A binder to this archaeal Roadblock/LAMTOR2 domain-containing protein faces a mixed surface: helices and loops where nonpolar side chains lie among polar and charged ones. How can it cover the nonpolar atoms while compensating the polar groups for the water they lose? Every structure and outcome here comes from prediction rather than measurement.

The target: MSEVKEIKKARQNLKKTLRALVESDDNLLGALLVDSRPGMSAGMPLSSYIRDEESKVGPSGGRKDILGGTILEARDKIKRLSDKDRLNLGDLKRSMIEGKNGLSILIPLPEAEAILLIWGGKKTNVGFVYTVLRNLAEKISDLTMKAA

The starting binder, a 94-residue minibinder: SLAEALIGTFRRIVEGDTSFSARERALLKRLLEALLSPETARAAQRAIDELKREFPQILAVGPNRTSKGEPLLVILVERDGEVTAIKIPQSALN

In silico complex, binder last:
């Protein structure tokens, strides 16, 4: 009864929080949260918000289900650079990929065992987006755990 | 101070009311302009830090630009567990 209501509310609030993140910059196009626990659910979408507009940046046809495995592989390879016997950077906090058409930012949420990916066009105000992420990451992590 | 002048405005924001008066629009315009100027941006950020301490529901405040390049004040606020982005273009503050 109340546990089911609280989980439903957390899922609604999680999606609305991803929406607020994307809407904080007109050039952001989407956010996807995926499960990073090892096992059969690894890479499954947990929540997302993707703008309803045409763009050459983002998953083709809005297909977010194909990104999960790639996100996990990217995290693993980038994390290898952080390893003690490579660059010794410590735990991966975030990574940005900038391409000709746009950018994406990958943010591990270790306590929630999830990974957040956001993407946008090349005019995205990265400095402001990082400020927003610093203030929202704990909220997203907490909501992810409550929504499970 | 600018933070003190904006307390009433930010209280209304956290209460869910963004139908700003002319005075409130003028104060928000001063904040946005101060954030956009190198000479005043640090003081404006200190005012934001004060407002965030007074209102923990304010998660982020800062300048951005619309897709057409117009200056934009962005405020992220939490109400009843729900986060929303309030986006106020400079043209809406005249």
């Amino acid at each position: 009864m109340s546990e089911v209501k609280e989980i439903k509310k957390a899922r609604q609030n999680l999606k609305k929080t991803l929406r607020a993140l994307v809407e904080s910059d007109d050039n952001l196009l989407g956010a996807l949260l995926v499960d990073s626990r090892p096992g059969m659910s690894a890479g499954m979408p947990l929540s997302s918000y993707i703008r309803d507009e045409e763009s050459k940046v983002g998953p083709s046809g809005g297909r977010k289900d194909i990104l999960g495995g790639t996100i996990l592989e990217a995290r693993d390879k980038i994390k290898r650079l952080s390893d003690k016997d490579r660059l010794n950077l410590g735990d991966l906090k975030r990574s940005m990929i900038e391409g000709k058409n746009g950018l994406s930012i990958l943010i591990p949420l270790p306590e929630a065992e999830a990974i957040l990916l956001i993407w946008g066009g090349k005019k995205t105000n990265v400095g402001f987006v990082y400020t927003v992420l610093r203030n929202l990451a704990e909220k997203i992590s907490d909501l992810t755990m409550k929504a499970a | 101070s600018l933070a003190e002048a904006l307390i009433g405005t930010f209280r209304r924001i956290v209460e869910g009311d963004t139908s700003f008066s002319a005075r409130e629009r003028a104060l928000l315009k001063r904040l946005l302009e101060a954030l956009l100027s190198p000479e005043t941006a640090r003081a404006a950020q200190r005012a934001i830090d004060e407002l965030k301490r007074e209102f923990p529901q304010i998660l982020a405040v800062g300048p951005n630009r619309t897709s057409k390049g117009e200056p934009l004040l962005v405020i992220l606020v939490e109400r009843d567990g729900e986060v929303t982005a309030i986006k106020i273009p400079q043209s809406a503050l005249n």

The binder meets the target mainly through three strands and their loops. Each variant is made from, and compared with, the best design so far, called the incumbent.

## Variant 1

Problem: Compared with the incumbent, does the V74R and V83F version bind better?

Solution: No, predicted binding declines sharply. In the incumbent, Val74 on strand 2 rests against target Ser24 and Phe128, and Val83 on strand 3 against Thr17, Ala20 and Lys139. The variant yields no reliable complex to inspect. Crowding by either larger side chain is plausible.

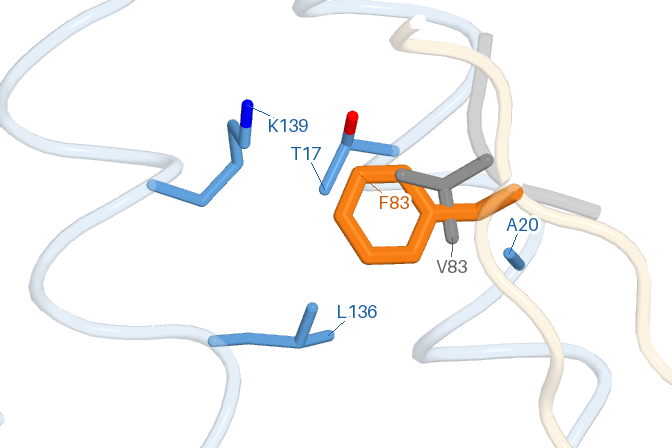
V83F with target Thr17, Ala20, Leu136 and Lys139; in close-ups, old side chains are gray, new ones orange and target residues blue. In every panel, a dashed line is a polar contact in that particular model; some don't hold up in repeat predictions, and the text doesn't count them.

## Variant 2

Problem: What is your best estimate: do L59V and A85D strengthen, weaken or preserve binding?

Solution: They weaken it, by this estimate. On strand 1, Val59 sits closer to target Asn135 and Leu136 than leucine does. On strand 3, Asp85 keeps alanine's contact with target Ala20, reaches Glu23 and hydrogen-bonds to the Ser24 backbone. Placing one carboxylate beside another may cost more than these contacts return.

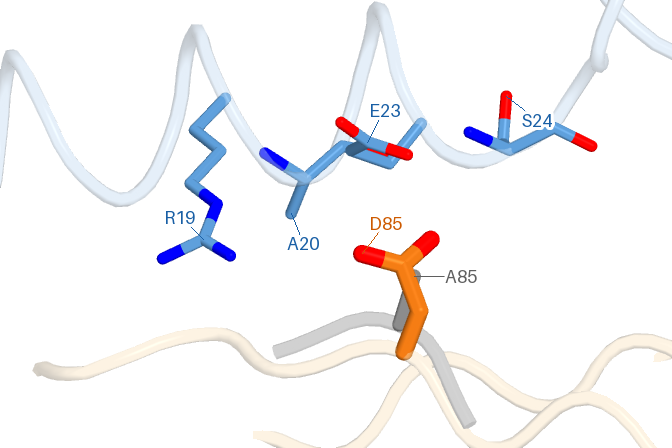
A85D with target Arg19, Ala20, Glu23 and Ser24.

## Variant 3

Problem: Is the effect of P63L and K87I on affinity positive, negative or null?

Solution: Negative, as predicted. Position 63 on strand 1 only grazes target Asn125 and Phe128 either way. Lys87 on strand 3 forms a salt bridge with target Asp26 and a hydrogen bond to the Glu23 backbone. Isoleucine supplies neither, which probably outweighs any relief from repulsion by target Arg51.

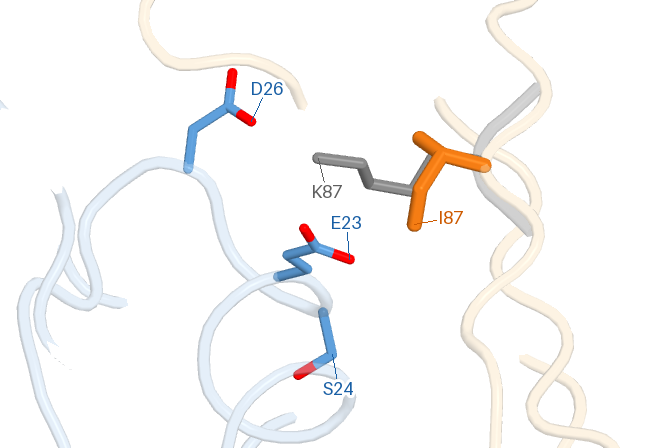
K87I with target Glu23, Ser24 and Asp26.

## Variant 4

Problem: Is this binder improved by G8A and K52R?

Solution: It appears not; predicted binding hardly changes. Position 8 in helix 1 has no lasting target contact. In helix 3, Arg52 gives up lysine's hydrogen bond to target Asn135, suggesting that this bond contributes little.

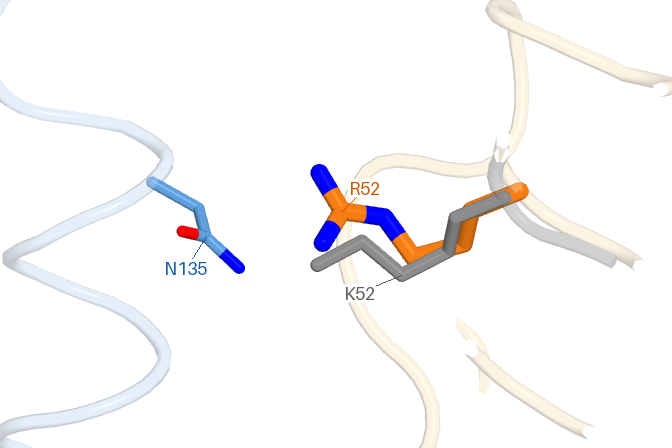
K52R with target Asn135.

## Variant 5

Problem: Are L59Y and A60E harmful or helpful to the complex?

Solution: Helpful, by prediction, and this variant becomes the incumbent. The original strand 1 residues only skim the target. Tyr59 now lies against target Leu136 and Lys139, and its backbone hydrogen-bonds to Asn135. Glu60 reaches target Phe128 and Thr131 and also hydrogen-bonds to Asn135, while binder Lys52 loses its bond there.

Both new side chains combine a nonpolar body with a polar tip, which plausibly suits this mixed helical face. Their contributions cannot be separated.

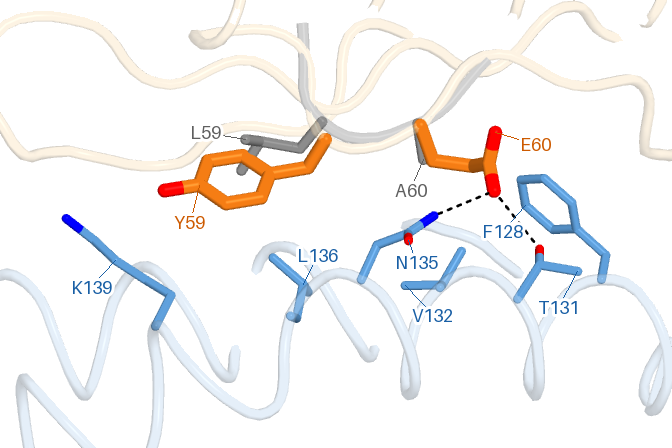
L59Y and A60E with target Phe128, Thr131, Val132, Asn135, Leu136 and Lys139.

## Variant 6

Problem: Can you tell whether V74N and V83H improve affinity?

Solution: They do not; predicted affinity drops steeply. Asn74 stays beside target Phe128 and hydrogen-bonds to the Ser24 backbone, while binder Asn64 loses its bonds to that backbone and to Asn125. His83 trades target Thr17 for Leu136 and hydrogen-bonds to Lys139. Binder Tyr59 also loses its backbone bond. The new polar groups seem to disturb existing bonds where compact, nonpolar valines fit well.

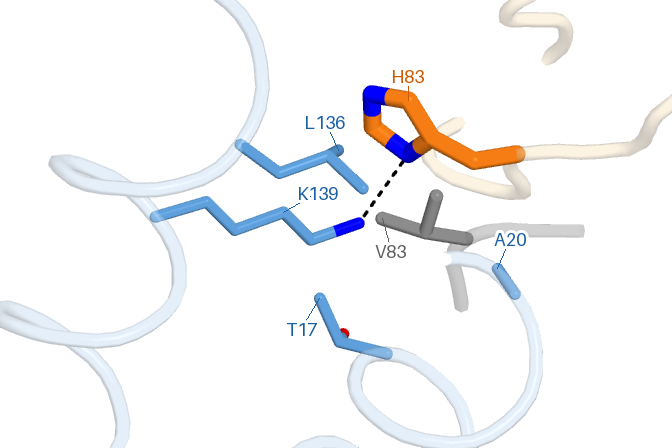
V83H with target Thr17, Ala20, Leu136 and Lys139.

## Variant 7

Problem: Does the version with T18L and A44G bind better than the incumbent?

Solution: No, predicted binding is on a par. Neither position 18, in a loop, nor position 44, in helix 3, engages the target consistently before or after substitution.

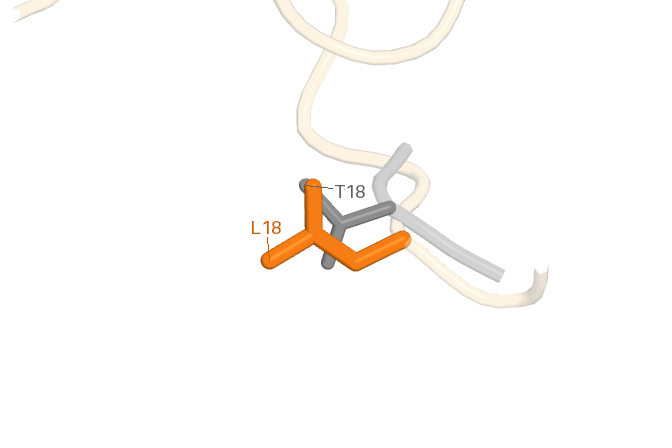
T18L, with no target residue near enough to draw.

## Variant 8

Problem: Would you estimate that D80E and E82I strengthen, weaken or preserve binding?

Solution: They preserve it, by this estimate. Loop position 80 loses its faint contact with target Lys9 and Asn13. On strand 3, Ile82 still leans on target Lys16 but cannot keep glutamate's salt bridge, and binder Gly81 loses its backbone bond to Asn13. These polar links appear dispensable, perhaps because water competes for them.

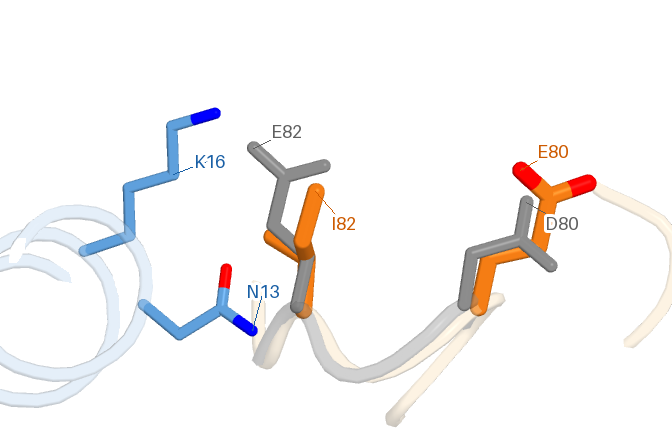
E82I and D80E with target Asn13 and Lys16.

## Variant 9

Problem: Do V74I and E78V have a positive, negative or null effect on affinity?

Solution: Negative, in the prediction. Ile74 meets target Ser24 and Phe128 just as valine does, but binder Leu76 loses contact with Ala20. Also on strand 2, Val78 gives up glutamate's salt bridge to target Lys139. The missing charge pair could be responsible, as could the extra bulk at 74.

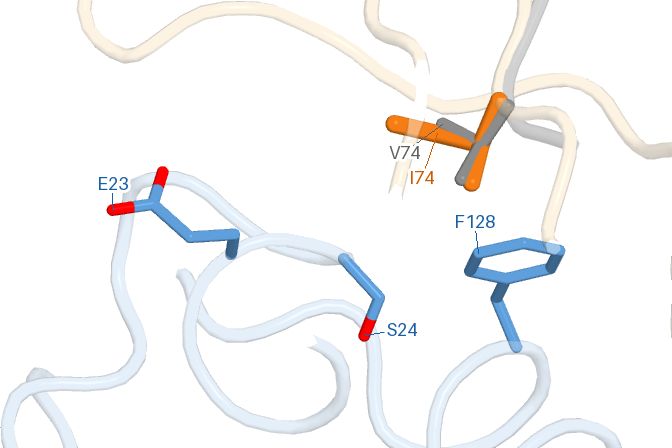
V74I with target Glu23, Ser24 and Phe128.

## Variant 10

Problem: Do S67A and L76A improve this binder?

Solution: Apparently not; predicted binding stays about level. Loop position 67 hydrogen-bonds to target Asp26 through its backbone, which alanine does equally well. On strand 2, Ala76 gives up most of leucine's contact with target Ala20 and Val132. New contacts from binder Tyr59 to Asn135 and Val83 to Leu136 may compensate.

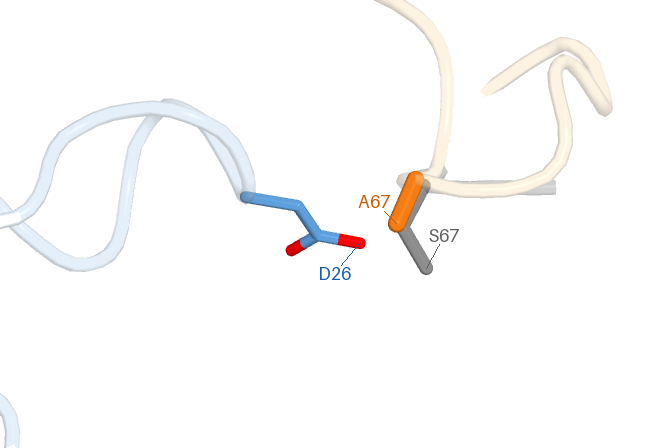
S67A with target Asp26.

## Variant 11

Problem: Do K52R and L76I harm or help the complex?

Solution: They are predicted to help, giving a new incumbent. Position 52 only brushes target Asn135 as either residue. Ile76 keeps target Val132 and exchanges Ala20 for Leu136, while binder Tyr59 settles against Asn135. Since K52R made little difference alongside G8A, isoleucine is the likelier contributor. Its branched shape suits a strand and may fit these aliphatic neighbors better.

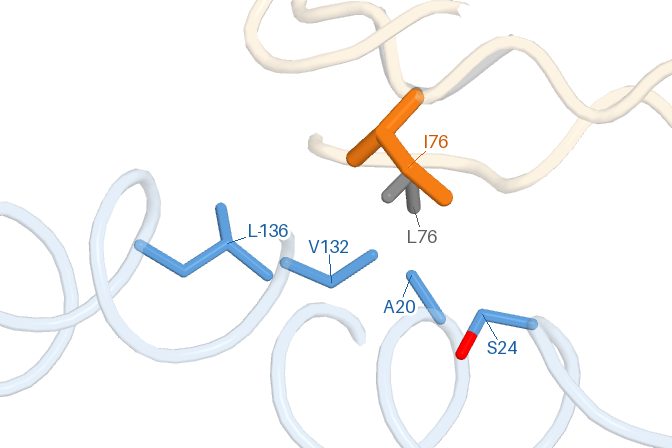
L76I with target Ala20, Ser24, Val132 and Leu136.

## Variant 12

Problem: Could you say whether E82W and K87F improve affinity?

Solution: Predicted affinity drops heavily. Trp82 spreads across target Lys9, Gln12, Asn13 and Lys16, and Phe87 touches Glu23, but the salt bridges to Lys16 and Asp26 vanish. Binder Ile76 also loses target Val132. Because E82I was tolerated, losing the Lys16 bridge is an unlikely explanation; tryptophan's bulk or the missing charge at 87 is more plausible.

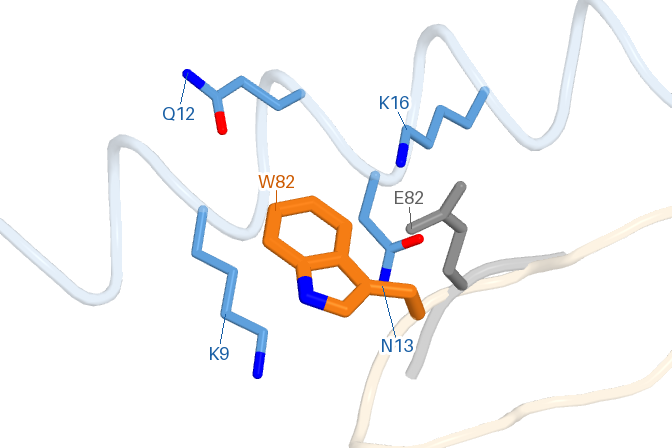
E82W with target Lys9, Gln12, Asn13 and Lys16.

## Variant 13

Problem: Against the incumbent, is binding improved in the R52A and K87R version?

Solution: No, computed binding is comparable. Ala52 drops a marginal contact with target Asn135. Arg87 retains the salt bridge to target Asp26 and adds contact with Glu23, including a backbone hydrogen bond. Either positive side chain seems to serve this acidic loop.

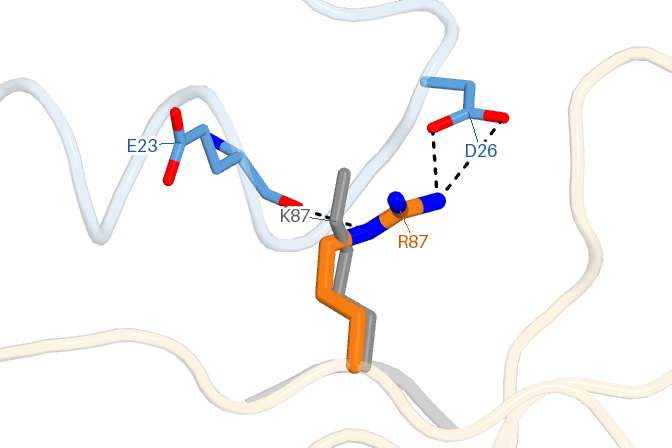
K87R with target Glu23 and Asp26.

## Variant 14

Problem: By your estimate, do N64F and I76L strengthen, weaken or preserve binding?

Solution: They greatly weaken it, by this estimate, and no dependable complex emerges. In the incumbent, Asn64 on strand 1 hydrogen-bonds to target Asp25, Asn125 and the Ser24 backbone, a network that phenylalanine cannot supply. Ile76 contacts target Val132 and Leu136, but earlier incumbents tolerate leucine there, so N64F is the stronger suspect.

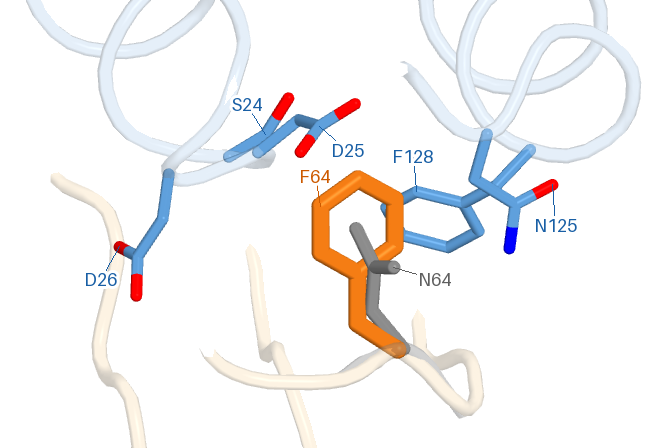
N64F with target Ser24, Asp25, Asp26, Asn125 and Phe128.

## Variant 15

Problem: Is the effect of G62Y and K87Y positive, negative or null?

Solution: Strongly negative for predicted affinity, with no trustworthy binding geometry. Gly62 on strand 1 lies just within reach of target Phe128, where a ring may not fit. Tyr87 removes the charge that pairs with target Asp26. Either could be at fault.

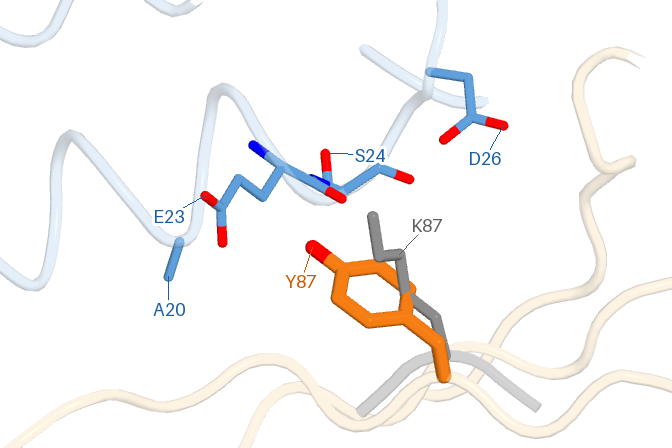
K87Y with target Ala20, Glu23, Ser24 and Asp26.

## Variant 16

Problem: Is the binder improved by E60Y and A85N?

Solution: It appears not; predicted binding worsens. Tyr60 covers target Phe128, Thr131 and Val132 but lacks glutamate's hydrogen bonds to Thr131 and Asn135. Asn85 adds bonds to the target backbone at Ala20 and Glu23, yet binder Val74 loses Ser24. The lost bonds may matter, or anything larger than alanine at 85 may push neighbors away.

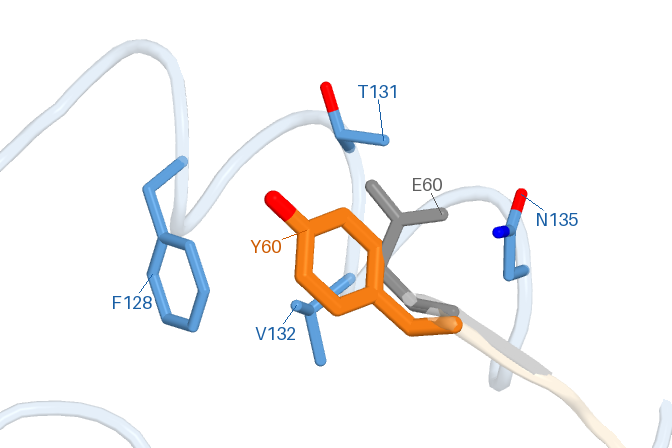
E60Y with target Phe128, Thr131, Val132 and Asn135.

## Variant 17

Problem: Are R52K and P63E harmful or helpful?

Solution: Neither; they are predicted to be roughly neutral. Before and after, position 52 only skims target Asn135, and position 63 only skims Asn125 and Phe128.

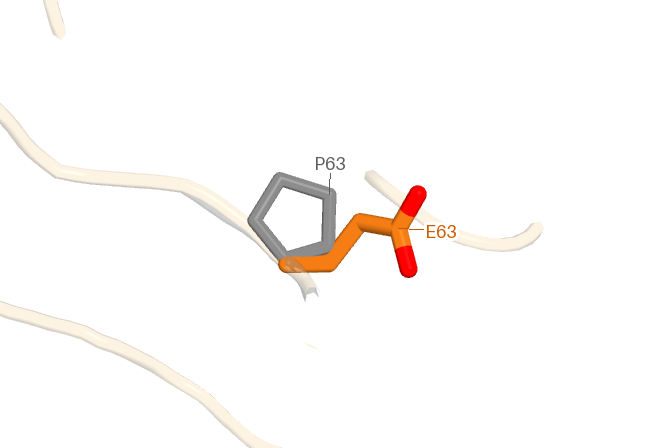
P63E, with no target residue near enough to draw.

## What the target wants

The best design is variant 11, carrying K52R, L59Y, A60E and L76I. It is predicted to bind far better than the start, with a confidently modelled interface.

Its sequence: SLAEALIGTFRRIVEGDTSFSARERALLKRLLEALLSPETARAAQRAIDELRREFPQIYEVGPNRTSKGEPLLVIIVERDGEVTAIKIPQSALN

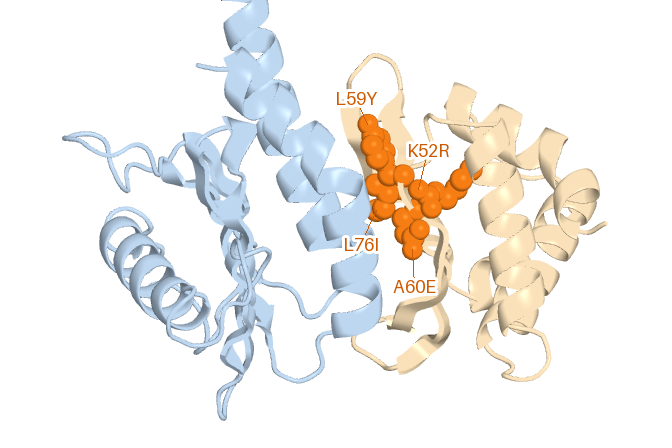
The final complex, with the target pale blue, the binder pale orange and side chains that differ from the start as orange spheres.

All substitutions come in pairs, so preferences at single positions are inferences. On strand 1, the predictions favor Tyr59 and Glu60, which combine nonpolar contact with hydrogen bonds around target Asn135, and the small amide of Asn64 between target Ser24, Asp25 and Asn125.

On strands 2 and 3, they favor compact nonpolar residues: Val74 against target Phe128, Ile76 against Val132 and Leu136, Val83 against Thr17, and Ala85 against Ala20. They also favor lysine or arginine at 87 for target Asp26 and, less certainly, Glu78 for Lys139. Binder positions 52 and 63 appear permissive.

The predictions discourage larger or polar residues at 74, 83 and 85, aromatic rings at 62 and 64, tryptophan at 82, and loss of the positive charge at 87. Extra contacts seem to be a poor trade when they displace those already in place.